Ranking minibinder variants against a bacterial DUF3168 domain-containing protein

The target was a bacterial DUF3168 domain-containing protein: MKRIPLNALQKALLTYISTNENVPIYDYVPDTAKPPFMTIGAFTCKEAGTKYEDMVEVTVQLNIWSTYKGKFEINSIANRVIVLLQTKQINLSADAFAAIRQQVDFFEAYPEEETGYNGVISLVILIQNLQRSEN

The starting minibinder was: MSRRIELEVVLKDGSRVLLIGNNIYYEDRRGRLYYLAPVVNKKNKRAELLGLARQLDRIGVDFSEALAVLRRV

Here is the predicted structure of the unmutated complex.
């Protein structure tokens, strides 16, 4: 694996989700942010290539914070985002990467102490490095 | 001064994911501590830890294969 696609993936995910979903998504939460909102969190990478193809499997945590009393709001947001992530593979071509396979691994909502829920969407993306090695 | 662990999750292989302050760490079975990620939303610390722990359990933590932003502390 020659290079890691994490910056490219973060930009593309933020753009794709924010363009298609009204609930805001942040990589850094502003002080003025009010729930509901989403955050893009940790990435993990695992080598997944062959001798012919430079590939990495990336796992991404997406989080949802809802203060609604019950699961309706968080389940609704999660459903819409999961549909987005499974309808169209993320476009990474501007940075010479290709998303080969993209799948939501799980969604889980955890209750808050007072009211509301914190949700985790786990996204798995197989990414190929398209950049040709320079001699 | 010792570290204060707010929360911990023991993974299937006996390693741990730890919340210390606003940061998440991985501790291997030999007790070596690695910085894993910062908390993004402080109101979400527990969910972020639990989600990351579940993600790591699925991958099967093997540092020769894992390229996450890990730094030994």
């Amino acid at each position: 694996m020659k290079r890691i696609p994490l910056n490219a993936l973060q930009k593309a995910l933020l753009t794709y989700i924010s363009t298609n979903e009204n609930v805001p998504i942040y990589d850094y939460v502003p002080d003025t942010a009010k729930p509901p909102f989403m955050t893009i969190g940790a990435f993990t990478c695992k080598e997944a290539g062959t001798k012919y193809e430079d590939m990495v499997e990336v796992t991404v945590q997406l989080n949802i914070w809802s203060t609604y009393k019950g699961k309706f709001e968080i389940n609704s947001i999660a459903n819409r985002v999961i549909v987005l992530l499974q309808t169209k593979q993320i476009n990474l071509s501007a940075d010479a990467f290709a998303a080969i396979r993209q799948q939501v691994d799980f969604f889980e909502a955890y209750p808050e102490e007072e009211t509301g829920y914190n949700g985790v969407i786990s996204l798995v993306i197989l990414i190929q490095n398209l950049q040709r090695s320079e001699n | 001064m010792s570290r204060r662990i707010e929360l911990e999750v023991v993974l299937k292989d006996g390693s741990r994911v730890l919340l210390i302050g606003n940061n998440i760490y991985y501790e291997d079975r030999r007790g070596r501590l690695y910085y894993l990620a910062p908390v993004v939303n402080k109101k979400n610390k527990r969910a972020e830890l639990l989600g990351l722990a579940r993600q790591l359990d699925r991958i099967g933590v093997d540092f020769s294969e894992a390229l996450a932003v890990l730094r030994r502390v």

All structures and outcomes here were computed by prediction, and none was measured in an assay.

The first variant was A37→L + Q55→S. Binder A37, on a strand, rested against target A42, while Q55, on the helix, hydrogen-bonded to target Q61, S122 and the V60 backbone. The predicted change in binding was a large decrease, and the start remained the working design. No reliable pose emerged. Serine may have been too short to reach those partners, or leucine too bulky beside target A42.

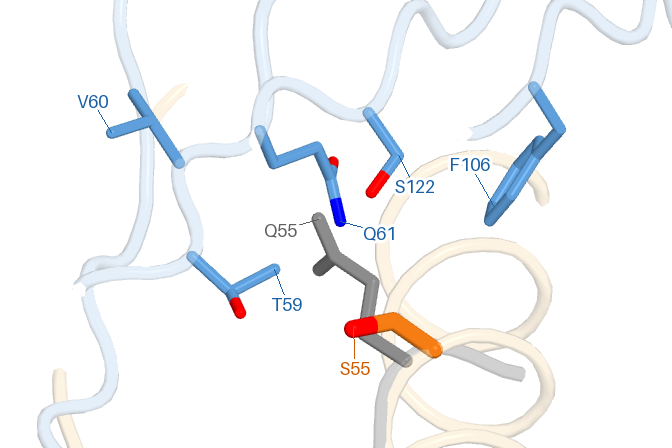
Q55→S overlaid on the earlier pose near target V60, Q61 and S122, with the old side chain gray, the new one orange and target residues blue. The close-ups each come from a single predicted structure, whose polar contacts are dashed; the discussion ignores those that don't recur across predictions.

L52→T + Q55→W changed the helix leucine lying against target A42, along with the same glutamine. Predicted affinity improved greatly, and this became the working design. In a shifted pose, W55 spread across target A42, T44, T59, V60, Q61 and V120 and hydrogen-bonded to S122, while binder T52 hydrogen-bonded to target Q61. Binder V40 gained a backbone bond to target V29, though binder N44 left target N118. The broad indole probably covered these strands better than glutamine, but threonine may have shared the credit.

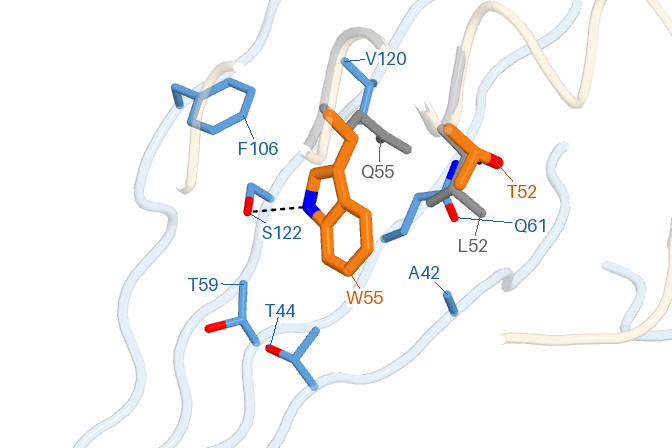
L52→T + Q55→W near target A42, Q61 and S122, with the old binder overlaid on the new pose.

V40→N + A47→K replaced a loop valine touching target D27, Y28 and T39 and a helix alanine touching target W65 and E112. The modelled association seemed to deteriorate. N40 added a hydrogen bond to the target I40 backbone but lost Y28 and T39, while K47 kept alanine's partners. Binder N41 also lost target F37, and binder R54 its salt bridge to target E108. One new bond apparently did not repay those losses.

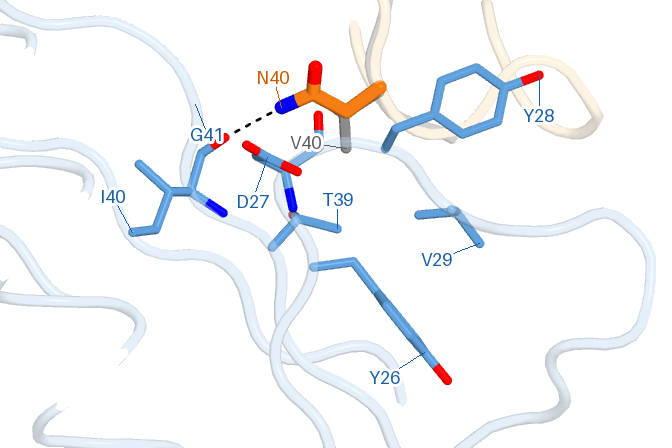
V40→N beside target D27, Y28, V29, T39 and I40.

A47→Y + R58→I altered that alanine and a helix arginine that lay against target F106 and paired with E108. Computed binding decreased sharply, leaving no trustworthy pose. Tyrosine may have crowded target W65, and isoleucine could not form a salt bridge, but the two effects were not separable.

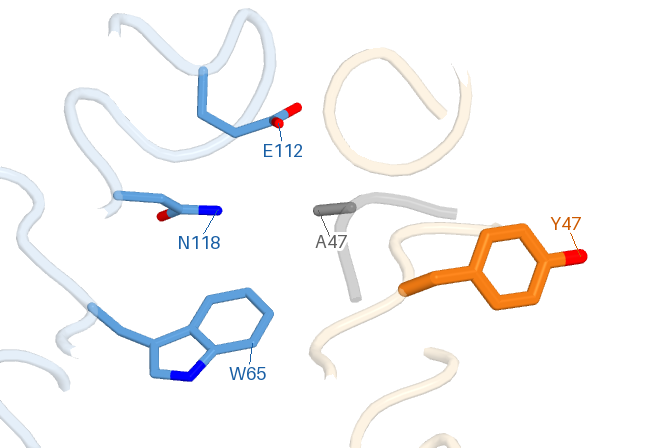
A47→Y overlaid on the earlier pose near target W65, E112 and N118.

R54→K + W55→Y exchanged the arginine paired with target E108 and the tryptophan spanning the target's strands. Predicted affinity diminished versus the working design. K54 kept only target Y110, and Y55 no longer reached target A42 or T44, although it hydrogen-bonded to the target T59 backbone. Both mutations were chemically conservative, yet each seemed to sacrifice useful reach.

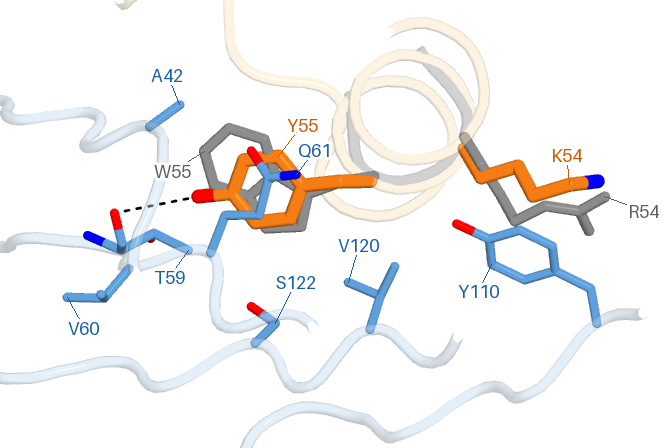
R54→K + W55→Y near target A42, T59, Q61 and Y110.

V61→A + L70→I changed a loop valine contacting target T44 and a strand leucine contacting target I4. The modelled association seemed to hold, and the working design stayed as it was. Neither replacement touched the target consistently, suggesting that the original contacts had contributed little.

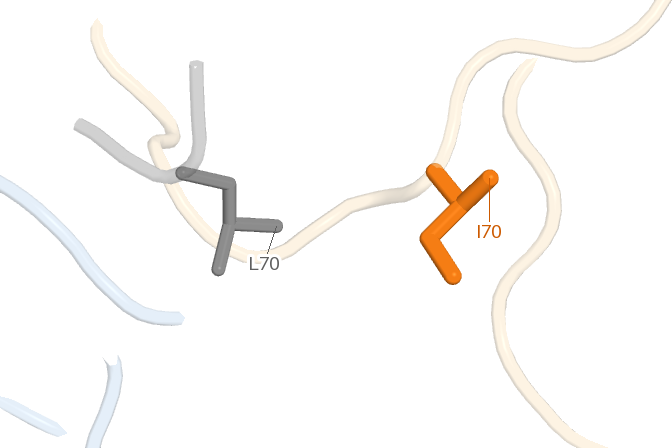
L70→I, with the old binder overlaid on the new pose and no target residue close enough to draw.

K42→P + L50→R replaced a loop lysine against target Y28 and a helix leucine with no lasting target contact. The predicted change in binding was an increase, and both mutations were carried forward. P42 stayed against target Y28, R50 formed salt bridges with target E112 and E114, and binder L36 picked up target A42. Charge pairing could explain the gain, as could proline stiffening the loop.

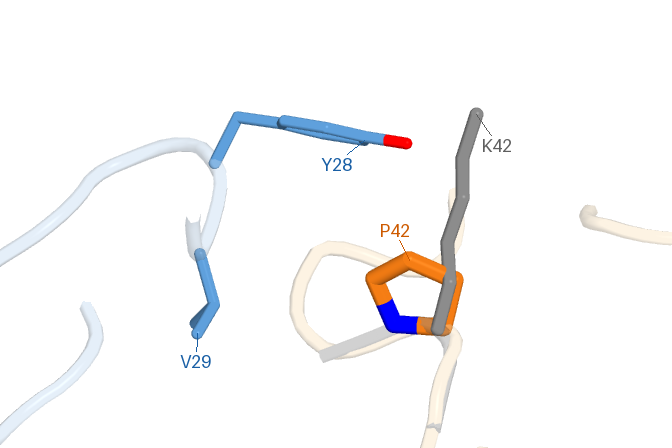
K42→P beside target Y28 and V29.

T52→L + I59→D changed the threonine bonded to target Q61 and a helix isoleucine lying on target T59 and F106. Predicted affinity fell below that of the working design. L52 still touched target Q61 but could not hydrogen-bond through its side chain. D59 bonded to target S122 yet sat near target D105, so charge repulsion may have compounded the loss.

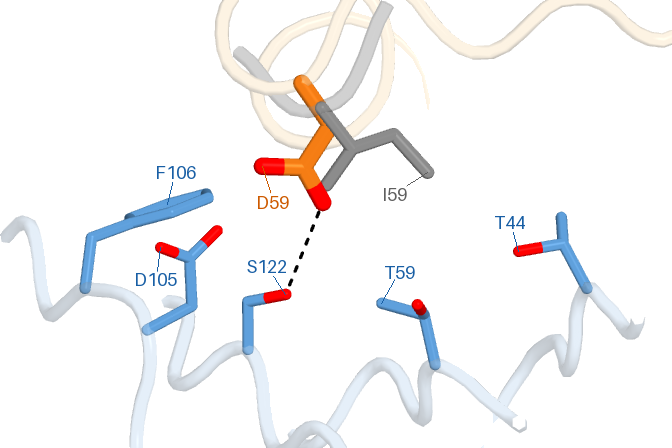
I59→D near target T59, D105, F106 and S122.

T52→Q + R58→I again replaced the partner of target Q61, now with the arginine at target F106 and E108. The modelled association seemed to deteriorate severely, and there was no dependable pose to explain why. Both variants containing I58 had fared badly, perhaps because a beta-branched residue suited the helix poorly, but neither tested it alone.

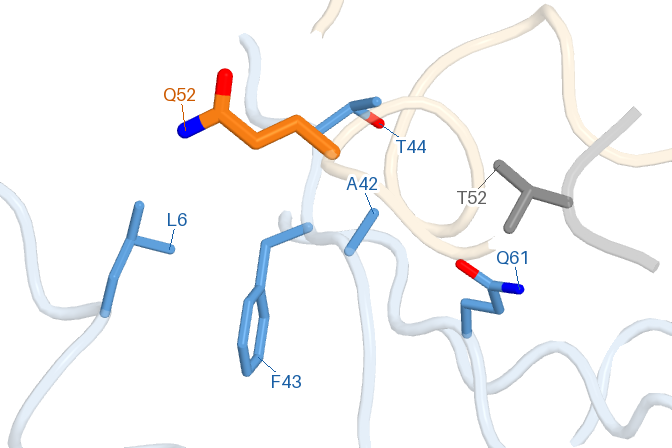
T52→Q overlaid on the earlier pose near target A42, T44 and Q61.

W55→L + F63→T removed two aromatics: the tryptophan, which by now also touched target F43, and a loop phenylalanine against target T44. Computed binding showed a decrease. L55 reached only target Q61, F106, V120 and S122, without the hydrogen bond, and T63 had no stable partner. Hydrophobicity alone probably could not replace the indole's broad surface.

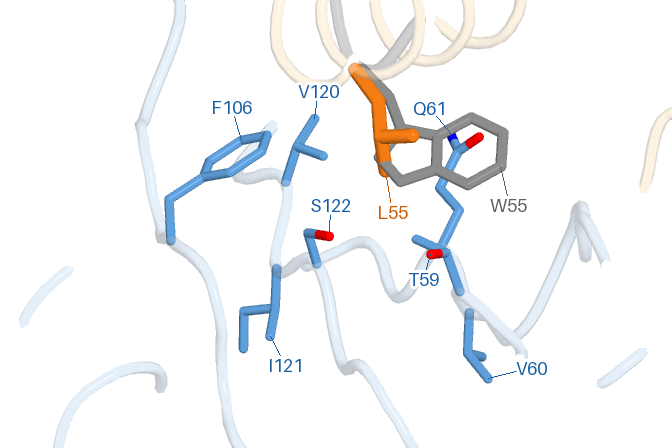
W55→L near target Q61, F106, V120 and S122.

R50→L + F63→D changed the arginine bridging target E112 and E114 and that same phenylalanine. Predicted affinity was retained, and the pair was not adopted. L50 only grazed target E112, but D63 formed a salt bridge with target K46, and binder A66 gained a backbone bond to target C45. Gains may have offset losses, or the arginine's bridges may have been worth little.

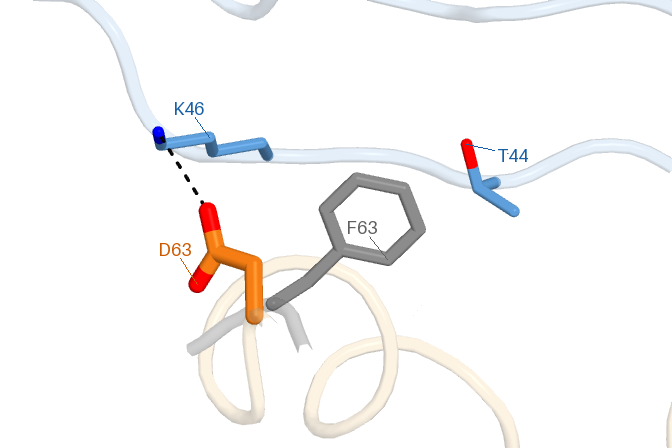
F63→D beside target T44 and K46.

R58→G + L67→Q replaced the arginine at target F106 and E108 and a loop leucine against target K46 and E47. The modelled association seemed unchanged, so the working design stood. G58 scarcely brushed target F106, and Q67 made no consistent contact. The arginine therefore looked dispensable, which argued against its lost salt bridge as the sole cause of the poor I58 results.

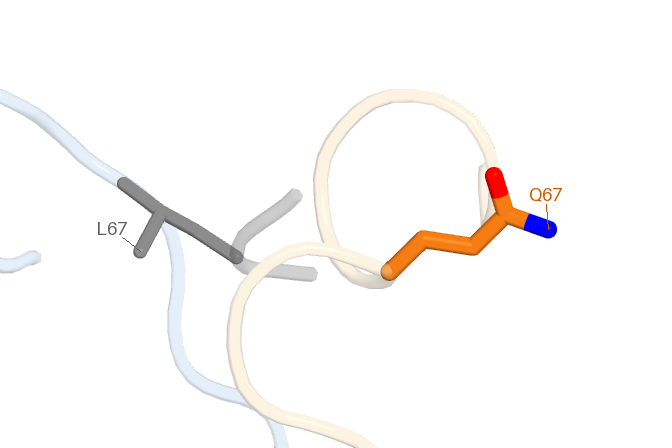
L67→Q, with the old binder overlaid on the new pose and no target residue near enough to show.

K43→R + L67→V altered a loop lysine hydrogen-bonded to the target D31 backbone, plus the leucine at target K46 and E47. Predicted binding showed essentially no change, and neither mutation was kept. R43 added a bond to the target A33 backbone, while V67 lay against target C45. These loops apparently accepted similar side chains, and the extra hydrogen bond brought no net benefit.

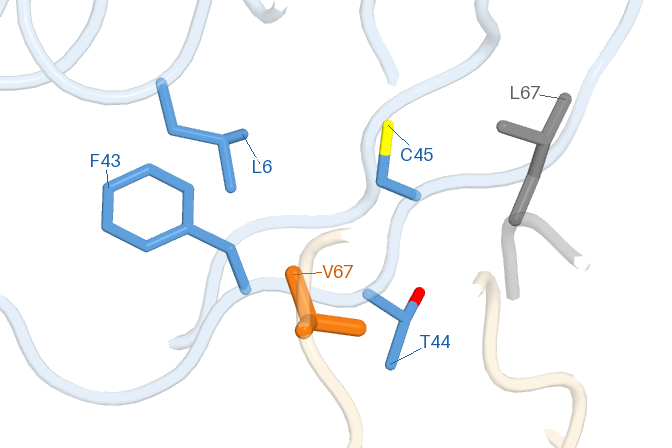
L67→V near target L6, F43, T44 and C45, with the old binder overlaid on the new pose.

N22→Y + N44→F changed two loop asparagines, the first without a regular target partner and the second against target W65 and T115. Predicted affinity stayed level with the working design, which was kept. Y22 found no partner either, and F44 added target E114. An acidic neighbor presumably offered a phenyl ring little reward.

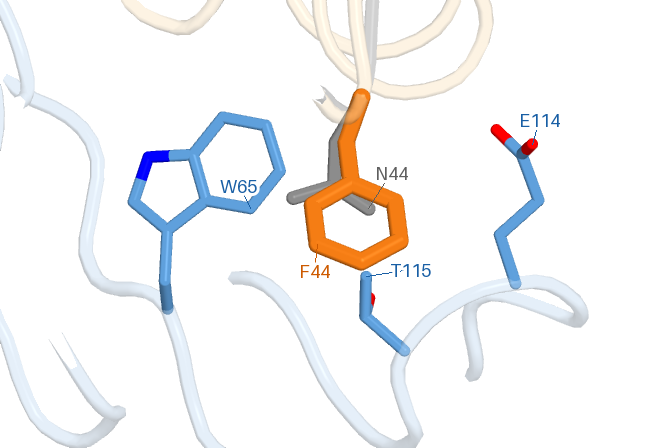
N44→F beside target W65, E114 and T115.

W55→Q + I59→L put the starting glutamine in place of the strand-spanning tryptophan and changed the isoleucine on target T59 and F106. The modelled association seemed to weaken drastically, with no credible pose. Losing the indole was the likelier cause, given the other results at position 55, though leucine could have contributed.

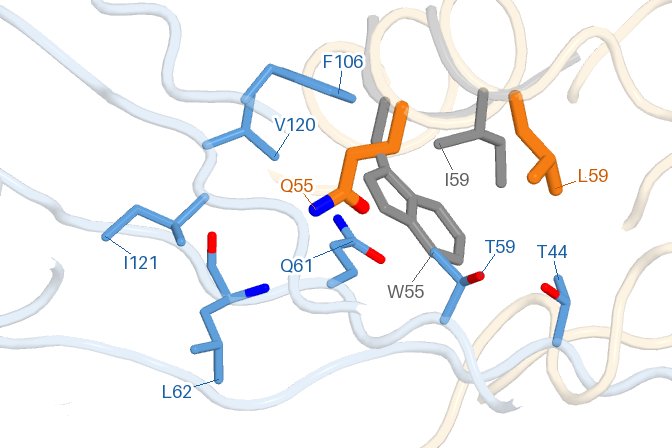
W55→Q + I59→L overlaid on the earlier pose near target T44, T59, Q61 and F106.

F63→V + L70→F replaced the phenylalanine on target T44 and a strand leucine that only skimmed target F43. Computed binding increased, and this became the working design. V63 had no persistent contact, but F70 took over target T44. Binder L67 and A68 gained target I4, and binder V69 gained target F43. Moving the ring may have let this whole segment settle more closely.

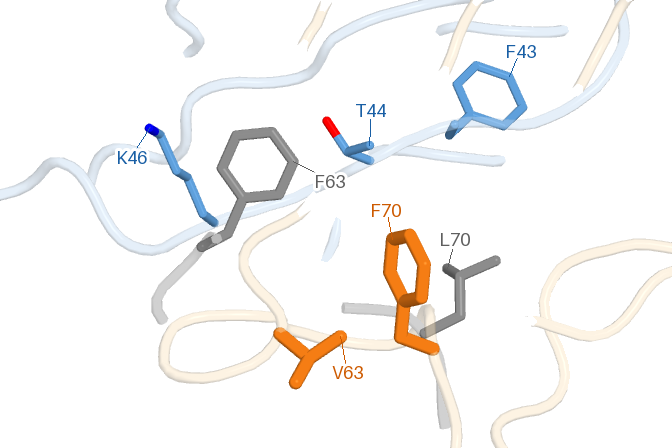
F63→V + L70→F near target F43, T44 and K46.

A37→I + E48→L changed the strand alanine against target A42 and a helix glutamate against target W65. Predicted affinity dropped far below that of the working design, and the binder could not be placed reliably. As with leucine at position 37, extra bulk may not have fitted, although the glutamate's loss could also have mattered.

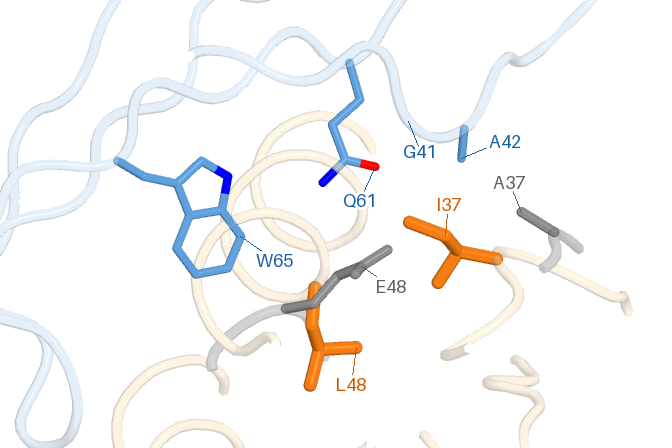
A37→I + E48→L overlaid on the earlier pose near target G41, A42, Q61 and W65.

E48→T + W55→D replaced that glutamate and the tryptophan lying over target A42 to T44 and T59 to Q61. The modelled association seemed to deteriorate greatly, again without a convincing pose. Aspartate probably covered too little surface and was costly to bury, while threonine's share remained unknown.

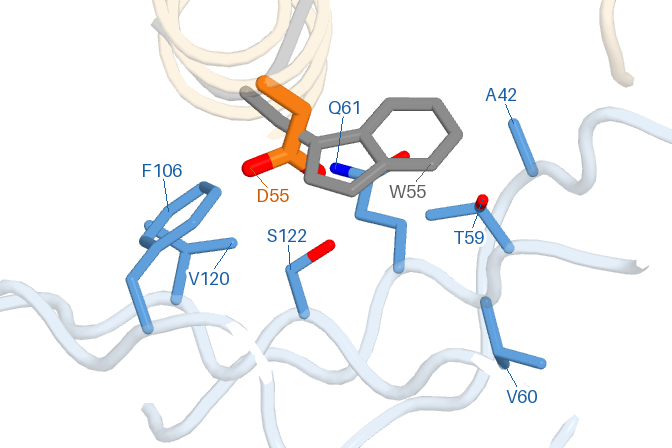
W55→D overlaid on the earlier pose near target A42, T59, Q61 and V120.

W55→L + A68→V changed the same tryptophan and a loop alanine touching target I4. The predicted change in binding was a large decrease. V68 added target L6, but L55 again covered a smaller patch and made no hydrogen bond to target S122. As in the other L55 variant, binder L36 lost target A42 and binder T52 lost its packing against target Q61, suggesting that tryptophan also helped seat its neighbors.

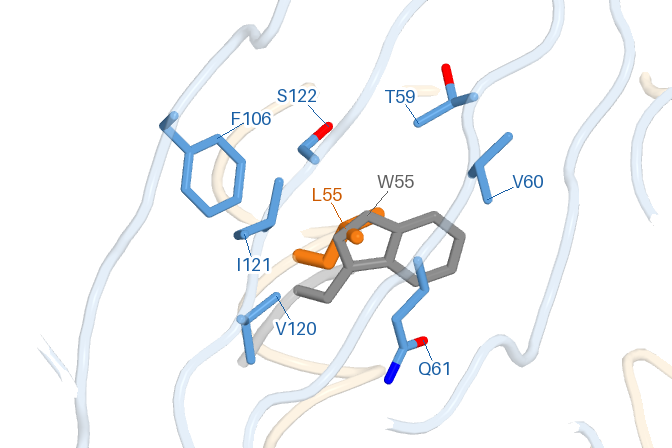
W55→L among target T59, Q61, F106, V120 and S122.

The best design overall carried K42→P + L50→R + L52→T + Q55→W + F63→V + L70→F. It had a confidently modelled interface and was predicted to bind far better than the start: MSRRIELEVVLKDGSRVLLIGNNIYYEDRRGRLYYLAPVVNPKNKRAELRGTARWLDRIGVDVSEALAVFRRV

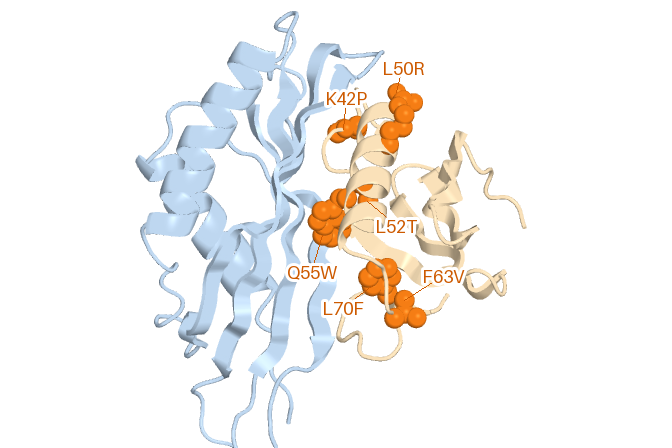
The final complex, with the target pale blue, the binder pale orange and side chains that differ from the start as orange spheres.

Above all, the predictions favored tryptophan at binder position 55, where one large, flat side chain could cover the target's strands and hydrogen-bond to target S122. Every variant that replaced it ranked lower, though each carried a second mutation. Around it, the preferred design had a small hydrogen-bonding threonine at 52 for target Q61, arginine at 54 for target E108, and hydrophobic isoleucine at 59 for target T59 and F106.

Further predicted gains came in pairs: proline at 42 against target Y28 with arginine at 50 facing target E112 and E114, and valine at 63 with phenylalanine at 70, the latter against target T44. Binder positions 22, 43, 44, 61 and 67 appeared tolerant of the mutations tried, and 58 accepted glycine.

With the same caution about paired mutations, the predictions favored keeping small alanines at binder positions 37 and 47, valine at 40 and glutamate at 48. They argued against isoleucine at 58, a negative charge at 59 beside target D105 and, most consistently, a smaller side chain at 55.